# Interface edits in a minibinder against a peanut TIP20 domain protein

The target was a TATA-binding protein interacting (TIP20) domain-containing protein from Arachis hypogaea, possibly a single domain of it: MASTNETENLGESDTVKKLKHVESKLLRCNVPVDELLELLDDLMGLICNGLTVNQLPSEPIQEALVPSMKALISDELLRHTDEDVKISVTSCIAEITRITAPDTPYNNEQMKIEVSKMHSESGDVGTLNGALEELRR

The starting design was a 75-residue minibinder: PKYSRSFRRYLRRSIPEAIRLMRELGIPVSEFSDLIRDIERLAYSSEEDEPDISRKTYLDFLTLDVVLPWLYAKQ

Co-folded model of the target and the binder:
């Protein structure tokens, strides 16, 4: 039984459909915080449960993640004021970065913005500055 | 519980990867031992015994988890 990728891959197709559904809802304006947190948790579950550290995502899954990767750094989510939303967004970015390595889905400026979220209320990013300066090199 | 099963699973997978990447990048793991210990307490907690981890602790760990794969990929 050699060729089963297209006809027997219902779990992959289901994951792609669920990703697209979550993405469409993430792109709406003024999503209530409770719904946004639920959407971000759904997204995290799809990333974690559909992909393992030992497996690269299939090309359909990689393509389906691109709108999520862009949505997570949108002005609305990046500048969101709710702290729980900030945590959920950052955790999704972290998992995506890990599963896409050695590719780098975000540039240095986007990474700087994510790091600044960690220290905005403290007013200083100095405690992690050594790692951040290596990011700049 | 404040944190979902999926988020706890993410943490359990992320902690060993963060330690591995720090070692490969030459970053002293000991500088983050308190942070890692606190995140481990959450990652392996039950829904009934969820620790009250500070928001700064979470954000610091997430920063490491975002930055480390990025630094590794740039080598």
């Amino acid at each position: 039984m050699a060729s089963t990728n297209e006809t027997e891959n219902l779990g992959e197709s289901d994951t792609v459909k669920k990703l697209k559904h979550v993405e469409s809802k993430l792109l709406r304006c003024n999503v209530p915080v409770d719904e946004l947190l639920e959407l971000l948790d759904d997204l995290m579950g799809l990333i974690c449960n559909g992909l393992t550290v030992n497996q690269l995502p299939s090309e359909p899954i990689q393509e389906a993640l691109v709108p999520s990767m862009k949505a997570l750094i949108s002005d609305e989510l990046l500048r969101h004021t709710d702290e729980d939303v900030k945590i959920s967004v950052t955790s999704c970015i972290a998992e995506i970065t890990r599963i896409t390595a050695p590719d780098t889905p975000y540039n240095n400026e986007q990474m700087k913005i994510e790091v600044s979220k960690m220290h905005s209320e403290s007013g200083d990013v100095g405690t992690l500055n050594g790692a951040l300066e290596e990011l700049r090199r | 519980p404040k944190y979902s099963r999926s988020f706890r699973r993410y943490l359990r997978r992320s902690i060993p990867e963060a330690i591995r990447l720090m070692r490969e990048l030459g970053i002293p793991v000991s500088e983050f031992s308190d942070l890692i210990r606190d995140i481990e307490r959450l990652a392996y907690s039950s829904e009934e015994d969820e620790p009250d981890i500070s928001r700064k602790t979470y954000l610091d760990f997430l920063t490491l988890d975002v930055v480390l794969p990025w630094l590794y990929a740039k080598q």

The site was largely helical. Binder helix 3 lay along target Ile87, Thr90 and Ala94 and reached a hydrophobic patch including Met111, Val115, Met118 and Leu128. Target Glu83 and Asp84 flanked one end, while Glu95 and Arg98 met binder helix 1. All structures were modeled, and every binding effect is a prediction from them, not a measurement.

## Trial 1: Tyr10→Trp and Thr63→Ile

Applied to the starting binder, Tyr10→Trp with Thr63→Ile was predicted to harm binding. Tyr10 had rested on target Met44, Ser91 and Glu95, and Thr63 on target Val115, Met118 and Leu128. The variant could not be placed reliably, so contacts offered no explanation. The start remained the working design.

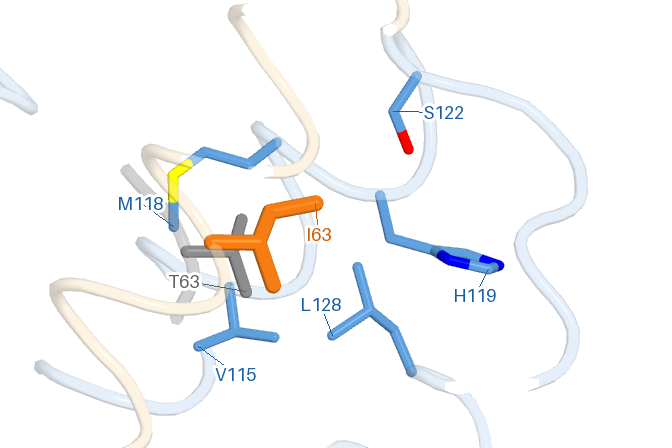
Thr63→Ile near target Val115, Met118 and Leu128, with the old side chain gray, the new one orange and target residues blue. Dashes in these pictures mark polar contacts in a single prediction; some don't hold up in repeat predictions, and the text doesn't count them.

## Trial 2: Tyr58→Arg and Pro69→Arg

Predicted affinity after Tyr58→Arg and Pro69→Arg stood far above that of the working design. Arg58 only grazed target Ile87, where tyrosine had packed, while Arg69 kept proline's contacts with target Thr97 and Arg98. The binder resettled, bringing its Lys56 against target His119. Removing a proline from helix 3 or an aromatic ring from position 58 may have helped, though neither was isolated. Both edits were carried forward.

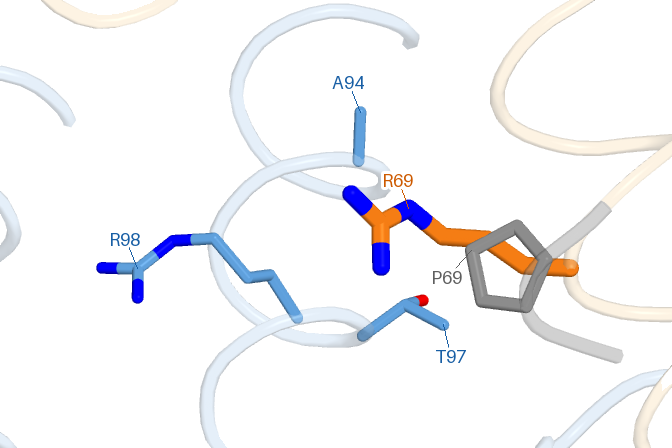
Pro69→Arg beside target Ala94, Thr97 and Arg98.

## Trial 3: Arg58→Glu

The short version for Arg58→Glu: worse predicted binding. Glutamate sat closer to target Ile87, but the binder moved and its Asp60 lost a hydrogen bond to the target's His119 backbone. A carboxylate probably suited the nonpolar isoleucine poorly. Arg58 stayed.

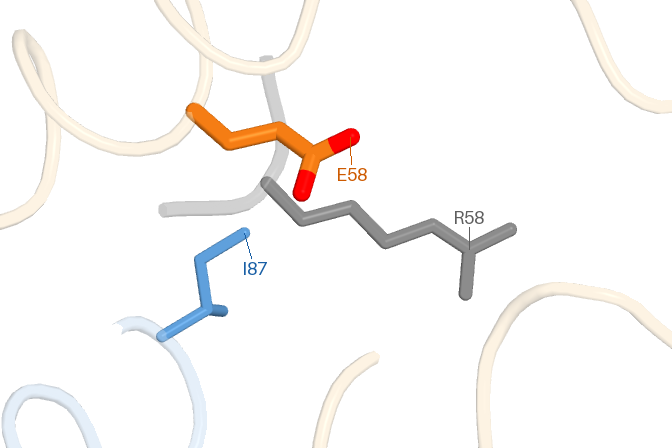
Arg58→Glu next to target Ile87.

## Trial 4: Asp60→Glu

Asp60→Glu was predicted to be neutral for binding and was not kept. Aspartate had hydrogen-bonded to target His119 and Ser122. The longer glutamate retained the Ser122 bond and contact with target Met118, which apparently sufficed.

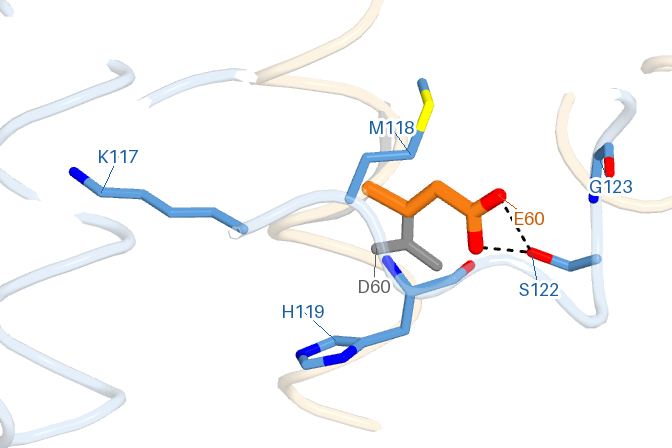
Asp60→Glu among target Met118, His119 and Ser122.

## Trial 5: Glu31→Asp and Leu59→Glu

Computed affinity after Glu31→Asp and Leu59→Glu fell below that of the working design. Position 31 left target Asp124 for a salt bridge with target Arg136. Leu59 had lain against target Lys86, Ile87 and Lys117, whereas glutamate put negative charge near target Glu83, and the binder was displaced. That repulsion may have outweighed the new bridge. Both edits were dropped.

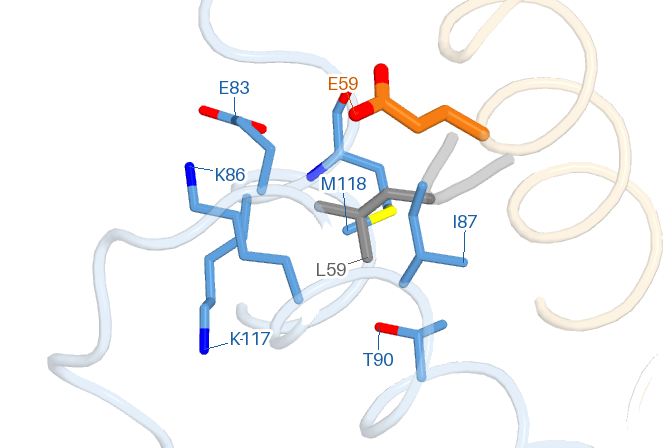
Leu59→Glu near target Glu83, Lys86, Ile87 and Met118.

## Trial 6: Arg58→Val

For Arg58→Val, the models predicted better binding. Valine settled against target Ile87, which arginine had only brushed, and binder Lys2 gained a salt bridge with target Asp84. A compact hydrophobic group plausibly matched isoleucine better than either charged residue had. Val58 joined the working design.

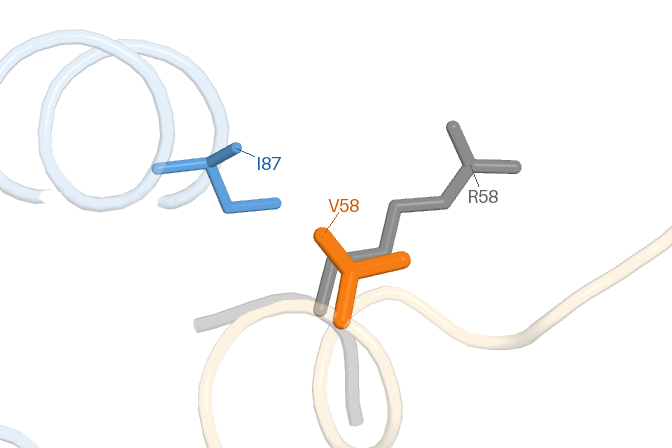
Arg58→Val beside target Ile87.

## Trial 7: Lys2→Arg

In this binder, Lys2→Arg was predicted to leave binding unchanged. The salt bridge with target Asp84 dwindled to a marginal contact, suggesting that this loop interaction contributed little. Lys2 stayed.

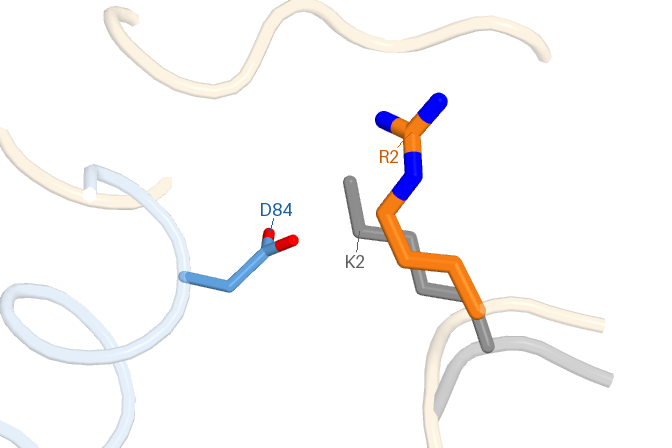
Lys2→Arg near target Asp84.

## Trial 8: Tyr10→Trp and Asp65→Leu

Modeled affinity after Tyr10→Trp and Asp65→Leu rose above that of the working design. Tryptophan kept tyrosine's contacts with target Met44, Ala94 and Glu95 and added a hydrogen bond to Glu95, although binder Arg13 lost its salt bridge there. Leu65, like aspartate, scarcely reached target Ala94. The new bond or leucine's greater helix propensity could have been responsible. Both edits were kept, showing that Trp10 was acceptable in a setting different from trial 1.

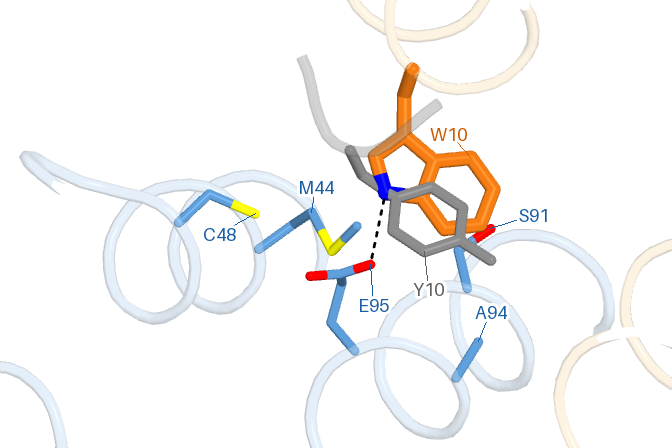
Tyr10→Trp among target Met44, Ala94 and Glu95.

## Trial 9: Leu62→Lys and Arg69→Asp

The short version for Leu62→Lys with Arg69→Asp: binding was expected to be much worse. Leu62 had covered target Ile87 and Thr90, while Arg69 had formed a salt bridge with target Glu95 and a hydrogen bond to the Ala94 backbone. No dependable arrangement emerged for the variant, so burial of lysine and repulsion between acids remained conjectures. Neither edit was kept.

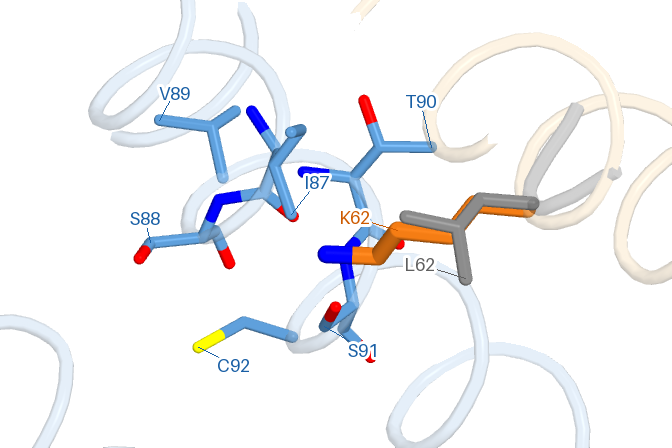
Leu62→Lys, overlaid on the working design's pose, near target Ile87, Thr90 and Ser91.

## Trial 10: Leu62→Phe and Leu64→Glu

Together, Leu62→Phe and Leu64→Glu were predicted to be highly detrimental to binding. Phenylalanine kept leucine's partners and also reached target Ser91, while Glu64 replaced a hydrophobic contact on target Leu128 with a charged one. Binder Trp10 lost touch with target Ala94. Crowding by the ring or the cost of desolvating glutamate could have explained the drop. Both leucines stayed.

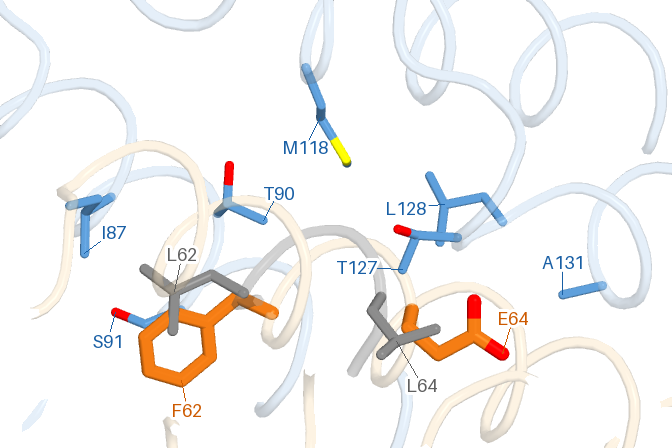
Leu62→Phe and Leu64→Glu with target Ile87, Thr90, Ser91 and Leu128.

## Trial 11: Glu31→Gln

Expected affinity after Glu31→Gln stood level with that of the working design. The amide removed a like-charge pairing with target Asp124 and hydrogen-bonded to both Asp124 and Thr127. These contacts did not explain the lack of gain. Glu31 stayed.

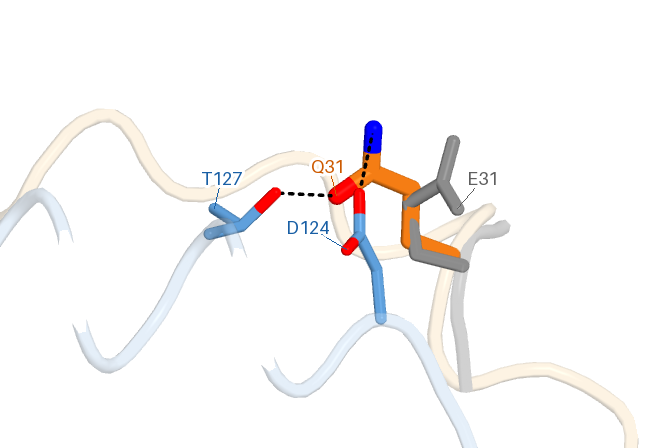
Glu31→Gln beside target Asp124 and Thr127.

## Trial 12: Ile27→Tyr and Lys56→Arg

For Ile27→Tyr with Lys56→Arg, the prediction was no real change in binding. Position 27 still leaned on target Thr127 and position 56 on target His119, so both seemed to tolerate larger side chains. Neither edit was adopted.

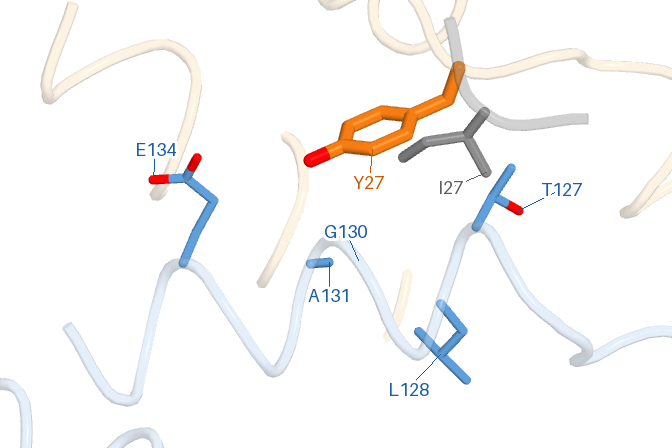
Ile27→Tyr near target Thr127, Leu128 and Ala131.

## Trial 13: Phe32→Tyr and Asp60→Glu

Applied together, Phe32→Tyr and Asp60→Glu were predicted to be neutral for binding. The ring moved from target Gly123 and Leu128 to Thr127, and Glu60 gave up aspartate's hydrogen bonds. New contacts elsewhere, including binder Val67 against target Leu132, may have compensated. The working design was unchanged.

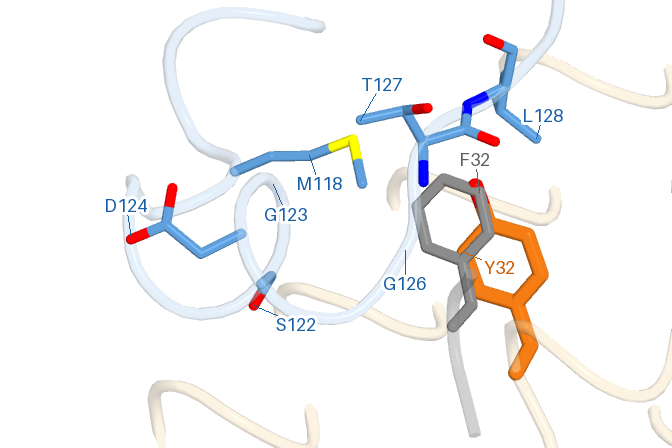
Phe32→Tyr among target Gly123, Thr127 and Leu128.

## Trial 14: Val58→Tyr and Asp60→Glu

Predicted affinity after Val58→Tyr and Asp60→Glu lay far below that of the working design. Tyr58 still met target Ile87, Glu60 kept only target Met118, and binder Trp10 lost its packing against target Met44 and Glu95. Since Asp60→Glu had been neutral alone and with Phe32→Tyr, Tyr58 was the likelier cause, perhaps because its bulk unseated helix 1. Both edits were dropped.

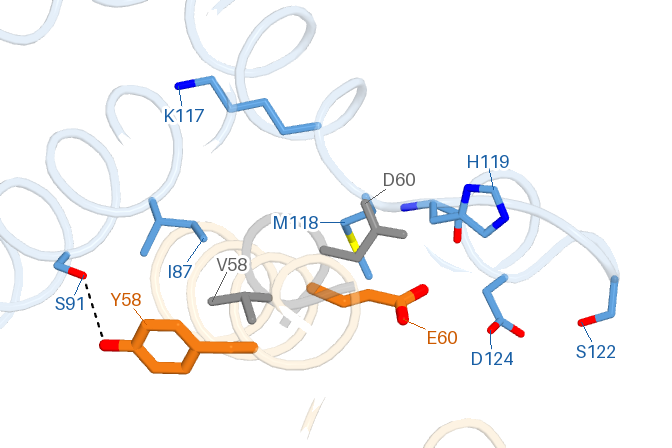
Val58→Tyr and Asp60→Glu with target Ile87, Met118, His119 and Ser122.

## Trial 15: Leu35→Tyr and Val66→Gln

The short version for Leu35→Tyr with Val66→Gln: binding was predicted to be far weaker. Tyr35 lost leucine's contact with target Ser122 and only skimmed Met118. Gln66 hydrogen-bonded to target Tyr106 but surrendered valine's contacts with target Ile93 and Met111. A polar amide probably fitted that hydrophobic spot badly, although Tyr35 may also have contributed. Neither was kept.

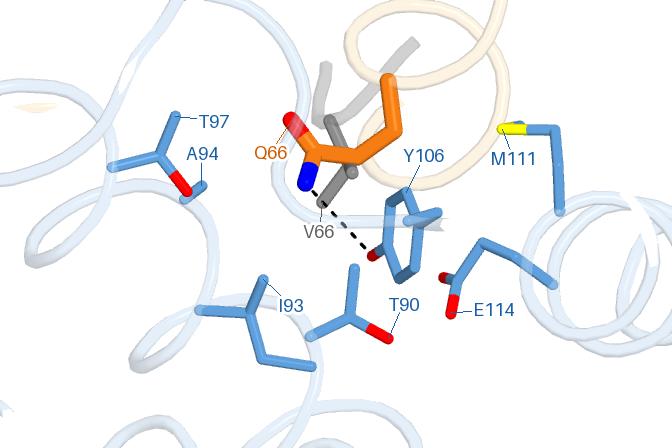
Val66→Gln among target Ile93, Ala94, Tyr106 and Met111.

## Trial 16: Arg55→Gln and Ala73→Glu

Arg55→Gln with Ala73→Glu was predicted to make little difference to binding. Gln55 replaced the salt bridge to target Asp84 with a hydrogen bond and stayed on Ile87. Glu73 kept target Pro102 and exchanged Ala101 for Thr104. The salt bridge thus appeared replaceable in this pairing. Neither edit was carried forward.

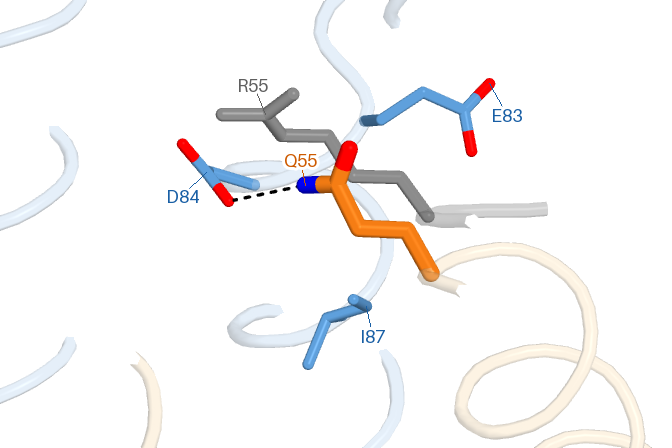
Arg55→Gln near target Glu83, Asp84 and Ile87.

## The final design

The best design came from trial 8 and was predicted to bind far better than the start. It carried Tyr10→Trp, Tyr58→Val, Asp65→Leu and Pro69→Arg.

Final sequence: PKYSRSFRRWLRRSIPEAIRLMRELGIPVSEFSDLIRDIERLAYSSEEDEPDISRKTVLDFLTLLVVLRWLYAKQ

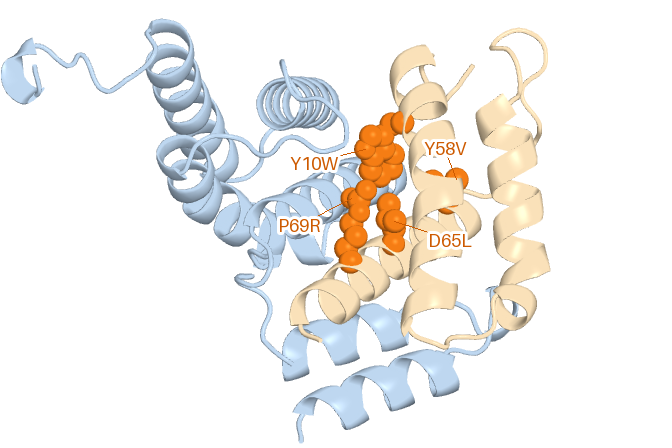
The final complex, with the target pale blue, the binder pale orange and side chains that differ from the start as orange spheres.

## What this target wants from a binder

The predictions favored a mostly hydrophobic face on binder helix 3: compact Val58 against target Ile87, Leu59 and Leu62 over target Ile87 and Thr90, Leu64 on target Leu128, and Val66 against target Ile93 and Met111. Of these, only position 58 was tested alone. Binder Trp70 and Leu71 extended that face but were never varied.

Around target Glu95, the favored design offered hydrogen-bond donors, aromatic Trp10 and positively charged Arg69, each introduced with another edit. Binder positions 2, 27, 31, 32, 55, 56, 60 and 73 accepted substitutions without predicted gain.

The models argued against charged or bulky residues at position 58 and, on the evidence of paired edits, against charged or polar groups at 59, 62, 64 and 66, an aromatic ring at 62 and an acid at 69. An added salt bridge or hydrogen bond did not rescue variants that made the hydrophobic face more polar.